A nanobody against a CatB-related O-acetyltransferase

Burying a nonpolar group is usually favorable, but burying a charge costs it its water. A surface that mixes the two makes a binder balance these effects side chain by side chain. This site on the CatB-related O-acetyltransferase of Enterocloster lavalensis poses that problem, with valines and aromatic rings among charged residues.

None of these binders has been made or assayed, and all structures and outcomes are computed. Residues are numbered sequentially along each chain, without an antibody numbering scheme, and every swap is in the nanobody.

Target sequence: MNNDTVPYGKVTIGNDVWIGQYAVILPSCKHIGDGAVIGAGSIVTKDVPDYAVVVGNPAKIRKYRYTEEQIQQIKATRWWDWDVEYLKKNASALSDLELLLALSSQKHPE

Starting nanobody: EVQLVESGGGLVQPGGSLRLSCAASGFILSLADMAWFRQAPGKEREGVSGIDLRSGSTYYADSVKGRFTISSDNAKNTVYLQMNSLRPEDTAVYYCARMMFVDEDGINAQDAAYWGKGTLVTVSS

In silico complex, binder last:
Amino acid sequence: MNNDTVPYGKVTIGNDVWIGQYAVILPSCKHIGDGAVIGAGSIVTKDVPDYAVVVGNPAKIRKYRYTEEQIQQIKATRWWDWDVEYLKKNASALSDLELLLALSSQKHPE
Amino acid sequence: EVQLVESGGGLVQPGGSLRLSCAASGFILSLADMAWFRQAPGKEREGVSGIDLRSGSTYYADSVKGRFTISSDNAKNTVYLQMNSLRPEDTAVYYCARMMFVDEDGINAQDAAYWGKGTLVTVSS
């Protein structure tokens, strides 16, 4: 005998996500992508793509933080898997794409 | 570390001009969203101008359109605010900010990631 479990909302939030003050994430949003920015006071009603900036009620994509090529380069670094202490020592790389890519091409602890 | 250092404030007569500078360090300016805010005594901090340096897209508050120009010199890692035809109501502490984003329809202080310490502009006869 099997009982169905009533589904409830879950949201997965990627790496390096910025969620603005007073933002609301509704259950219809299942995923907020890596590097997404949710503007202050925004009402998120659906999934947010990687590196998208969403603003408003309902929140809509206003722009992307990086070009598609840059996004693929950032994702290839897998910086979110790097050793936490190494990231702390190199925290400026998370705001400096050129440095992040340089560090990624070096041998680093994970 | 991210640092923003404003300069160029001072006392100027109505109708005069000033150029504010924001020297940035700790990030690549040409890939950033940057803005100027100001706060007059007894008032809320308000957005003045913003720029998405990747695209060149800009924002100006209605009160400053045609008088103020935001620009950058990426080689010097510096953002500027050229202020012309200054009025007494432009008197404020002006702040440089690195924004999470700049929207050409408006900027919100709550979307700023980093702030400078500010530079005082006084417009008085």

The first design makes the swap p.Phe101Leu in CDR3, the third binding loop, and comes out behind the start in the prediction. The phenylalanine ring lies against target Val37, Gly39, Val53 and Val55, whereas the leucine variant cannot be placed reliably. Leucine is also nonpolar, so the ring's breadth probably matters on this patch.

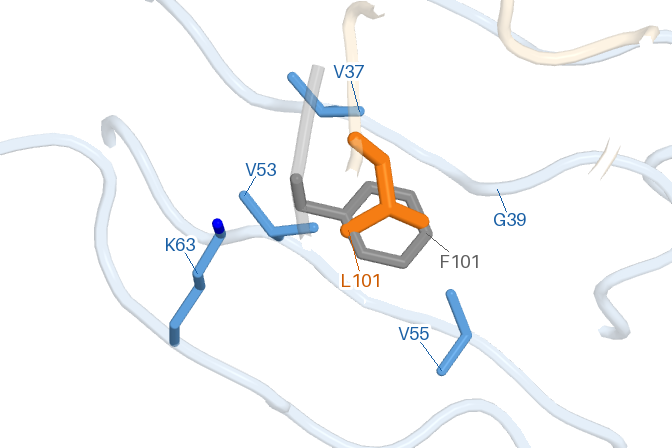
The swap p.Phe101Leu, with the old side chain gray, the new one orange, and target Val37, Gly39, Val53, Val55 and Lys63 blue. Each close-up shows one of several predicted models, with close polar atoms joined by dashes; the discussion ignores those that don't recur across predictions.

With p.Gly26Trp in CDR1, the design comes out level with the start and is set aside. Glycine grazes target Ser95, and tryptophan only brushes target Ser92, Asp96 and Leu99. Binder Phe27 replaces Ile28 against target Asp96, and binder Arg98 gains a hydrogen bond to the backbone of target Ser95, to no net benefit.

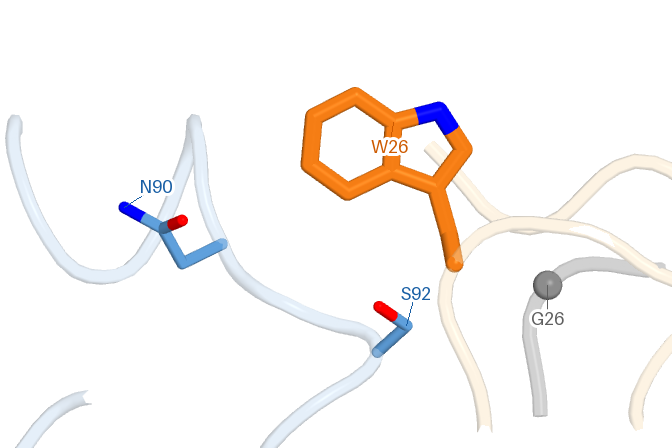
The swap p.Gly26Trp with target Asn90 and Ser92.

Also in CDR1, p.Asp33Gln puts the design behind in the prediction. The aspartate forms a salt bridge with target Lys63, and with glutamine no dependable complex emerges. A longer, neutral amide is presumably a poor substitute for the carboxylate.

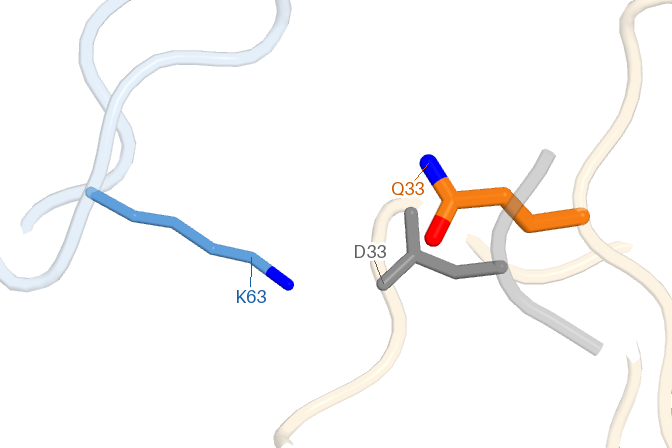
The swap p.Asp33Gln with target Lys63.

The CDR3 swap p.Asp105Trp leaves the prediction about even and is not kept. A salt bridge with target Arg62 gives way to a glancing contact, which suggests that this charge pair contributes little.

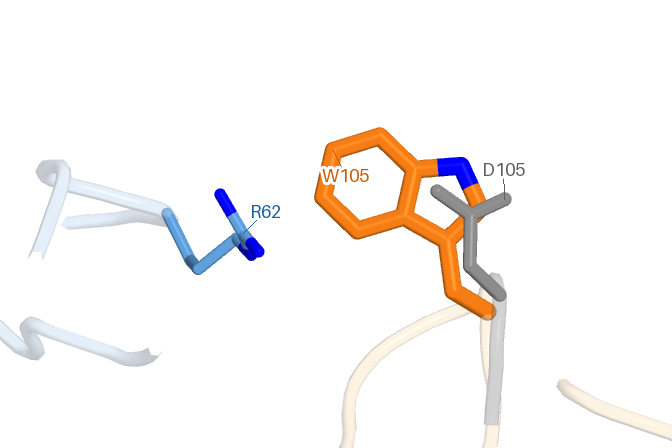
The swap p.Asp105Trp with target Arg62.

A design combining p.Asp52Tyr in CDR2 with p.Gln110Leu in CDR3 comes out behind the start. Binder Asp52 pairs with target Lys63, and binder Gln110 hydrogen-bonds to target Gln21. With both replaced, the modelled placement is uncertain. The lost charge is a plausible cause, but the swaps cannot be judged separately here.

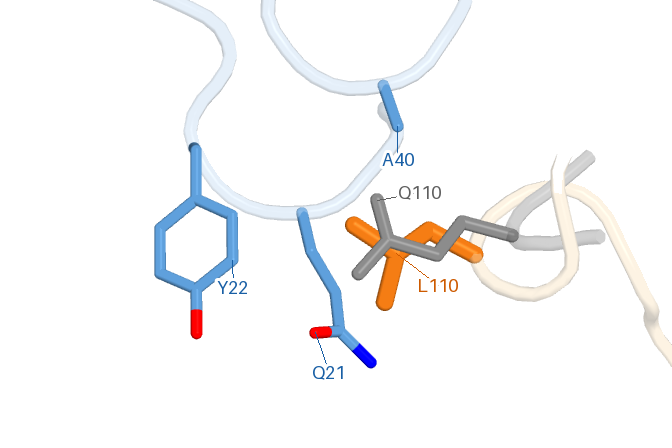
The swap p.Gln110Leu with target Gln21, Tyr22 and Ala40.

With p.Ile28Ser in CDR1, the design comes out ahead in the prediction. Isoleucine rests against target Asp96. Serine hydrogen-bonds to that residue through its backbone and also bonds to target Glu98, while binder Arg98 gains a bond to the backbone of target Ser95. A small polar residue seems to suit this acidic stretch better than a branched hydrocarbon. This becomes the best design so far.

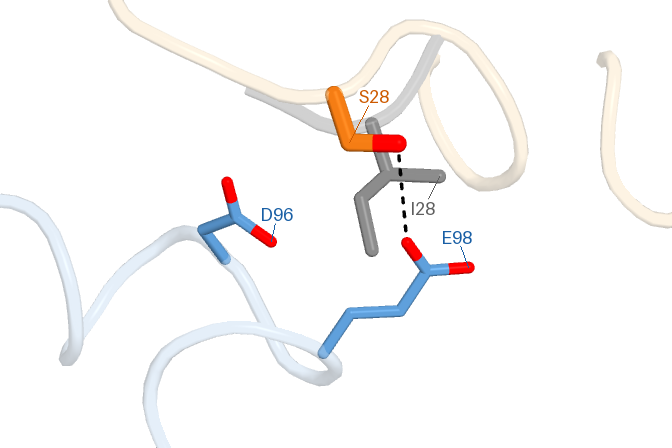
The swap p.Ile28Ser with target Asp96 and Glu98.

Added to that design, p.Val102Gln in CDR3 comes out far behind. Valine hydrogen-bonds to target Lys63 through its backbone, and the glutamine variant has no trustworthy modelled position. Glutamine offers the same backbone atoms, so the contact alone does not explain the loss. Valine's branching may help shape the loop.

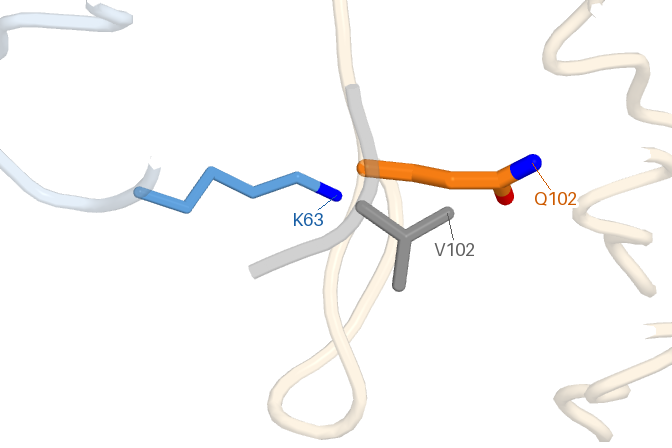
The swap p.Val102Gln with target Lys63.

One residue along, p.Asp103Lys falls behind in the prediction. Where aspartate forms a salt bridge with target Arg62, lysine sets one positive charge beside another, and binder Val102 loses its backbone bond to target Lys63. Repulsion probably unsettles this part of the loop.

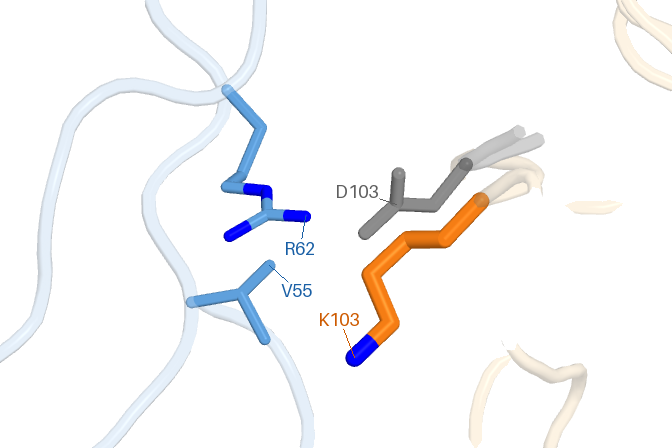
The swap p.Asp103Lys with target Val55 and Arg62.

In CDR1, p.Leu31Met ties with the best design so far, and leucine stays. Leucine leans on target Leu97, whereas methionine only skims target Gln70. The original packing appears dispensable.

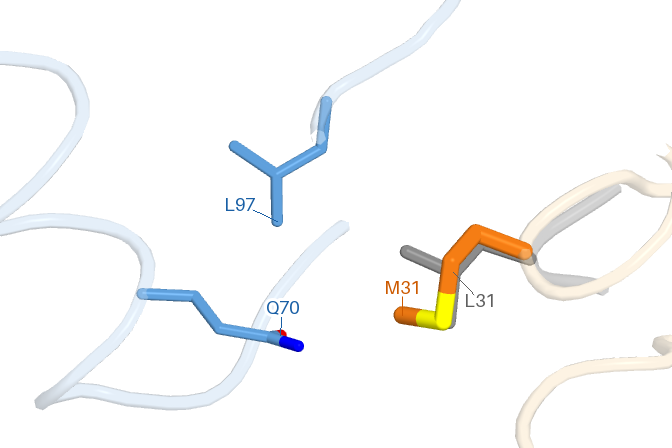
The swap p.Leu31Met with target Gln70 and Leu97.

The CDR3 swap p.Asp103Leu comes out far ahead in the prediction and is carried forward. The salt bridge with target Arg62 disappears, and leucine settles against target Arg62 and Lys63. Arginine and lysine carry their charges at the ends of hydrocarbon stems, which offer nonpolar surface. Covering those stems is apparently worth more here than pairing with the charge. That reading fits all three residues tried, with leucine ahead of aspartate and the like-charged lysine last.

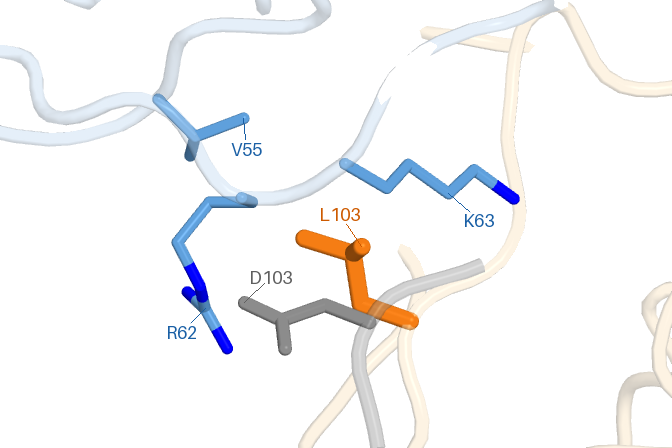
The swap p.Asp103Leu with target Val55, Arg62 and Lys63.

With p.Asp52Gly in CDR2, the design comes out behind the new best. The salt bridge with target Lys63 is gone, and glycine makes no lasting contact. Both designs that remove this aspartate lose ground, which suggests that its charge matters.

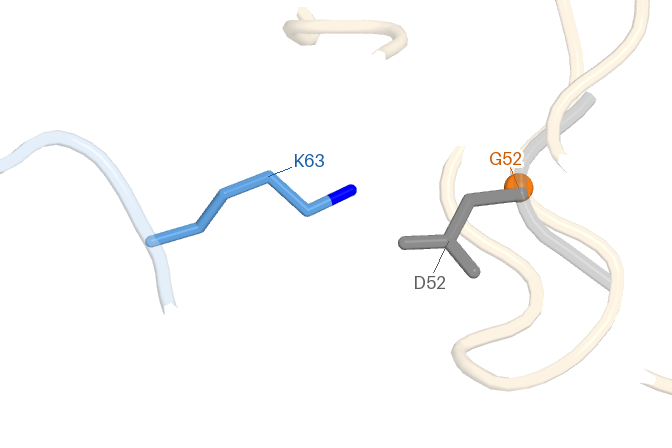
The swap p.Asp52Gly with target Lys63.

The prediction hardly moves for p.Leu31Val in CDR1, and the swap is dropped. Contact shifts from target Leu97 to target Tyr66. Leucine, methionine and valine fare alike, so this position seems tolerant of different nonpolar shapes.

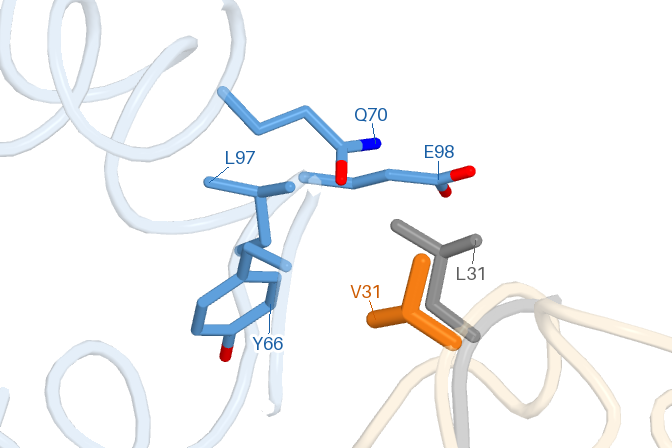
The swap p.Leu31Val with target Tyr66, Gln70, Leu97 and Glu98.

Together, p.Gly106Tyr and p.Gln110Leu in CDR3 bring the design out ahead, and both are kept. Glycine has no persistent partner, while tyrosine reaches target Val55. Leucine trades glutamine's hydrogen bond with target Gln21 for packing against target Tyr22 and Ala40. Binder Asp111 also regains its starting contact with target Trp18. Wider nonpolar coverage is a likely reason, though neither swap can claim the gain alone. The result also points toward p.Asp52Tyr as the liability in the earlier pair.

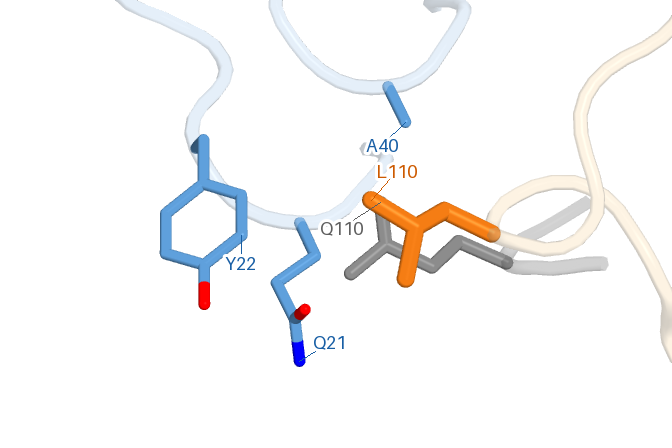
The swap p.Gln110Leu with target Gln21, Tyr22 and Ala40.

In the same loop, p.Asp111Gln comes out behind the best design so far. Aspartate lies against target Trp18 and hydrogen-bonds to the backbone of target Ala40. Glutamine keeps these interactions and adds packing against target Gly39 and Ala40, so the contacts do not account for the setback. Aspartate's shorter reach or its charge may matter.

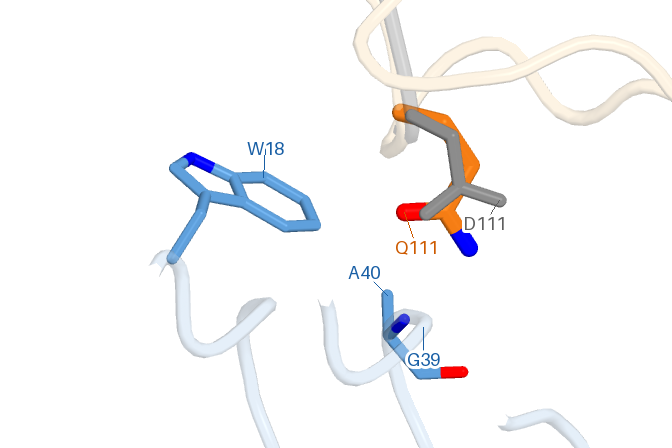
The swap p.Asp111Gln with target Trp18, Gly39 and Ala40.

At the same position, p.Asp111Tyr lands far behind in the prediction. Tyrosine makes the same contacts as glutamine, but binder Met100 parts from target Val37, binder Phe101 from target Gly39, and binder Tyr106 from target Val55. The large ring plausibly levers the loop away from the nonpolar patch.

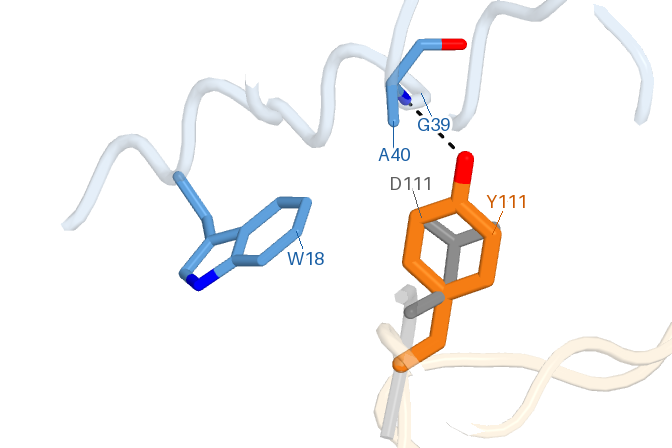
The swap p.Asp111Tyr with target Trp18, Gly39 and Ala40.

The CDR2 swap p.Arg54His comes out level and is not adopted. Arginine lies along target Arg65 and hydrogen-bonds to its backbone, but sits near the like charge of target Lys63. Histidine instead contacts target Tyr66 and Gln70, hydrogen-bonding to the latter. Gains and losses seem to cancel.

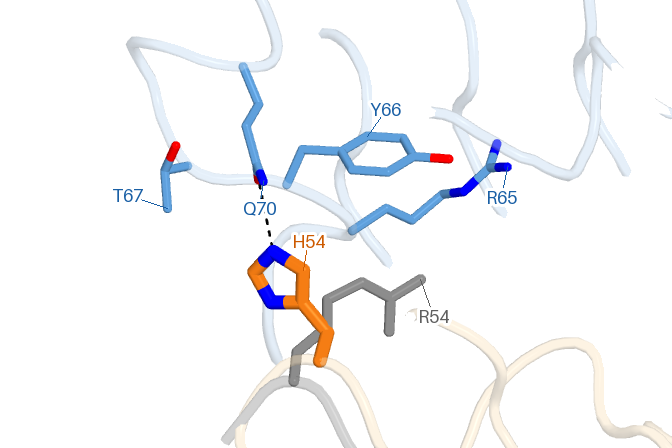
The swap p.Arg54His with target Arg65, Tyr66, Thr67 and Gln70.

The best design overall carries p.Ile28Ser, p.Asp103Leu, p.Gly106Tyr and p.Gln110Leu. It comes out far ahead of the start in the prediction, and its interface is modelled with moderate confidence.

Final nanobody: EVQLVESGGGLVQPGGSLRLSCAASGFSLSLADMAWFRQAPGKEREGVSGIDLRSGSTYYADSVKGRFTISSDNAKNTVYLQMNSLRPEDTAVYYCARMMFVLEDYINALDAAYWGKGTLVTVSS

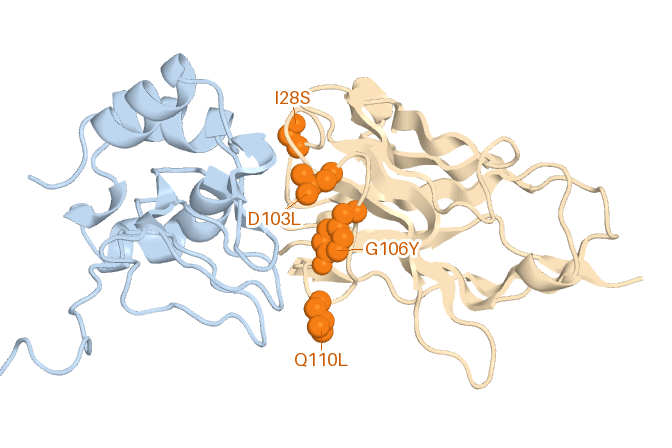
The whole final complex, with the target pale blue, the binder pale orange and the side chains that differ from the start as orange spheres.

Against this target, the predictions favor a CDR3 that spreads nonpolar side chains across the site. Binder Phe101 supplies an aromatic ring for the target's valines, beside binder Met100, which is never varied. Binder Leu103 covers target Arg62 and Lys63, and binder Tyr106 and Leu110, favored as a pair, extend the packing. Binder Val102 and the short, acidic Asp111 are best retained.

Charge pairs are favored selectively. Binder Asp33 and Asp52 appear important opposite target Lys63, whereas the salt bridges to target Arg62 can each be given up. Serine is preferred to isoleucine at binder position 28, although its hydrogen bonds are not evident in the final model, and binder positions 26, 31, 54 and 105 tolerate the swaps tried. The predictions argue against removing the lysine's acidic partners, placing a positive charge at binder position 103, exchanging the ring at 101 for leucine or the valine at 102 for glutamine, and enlarging the side chain at 111.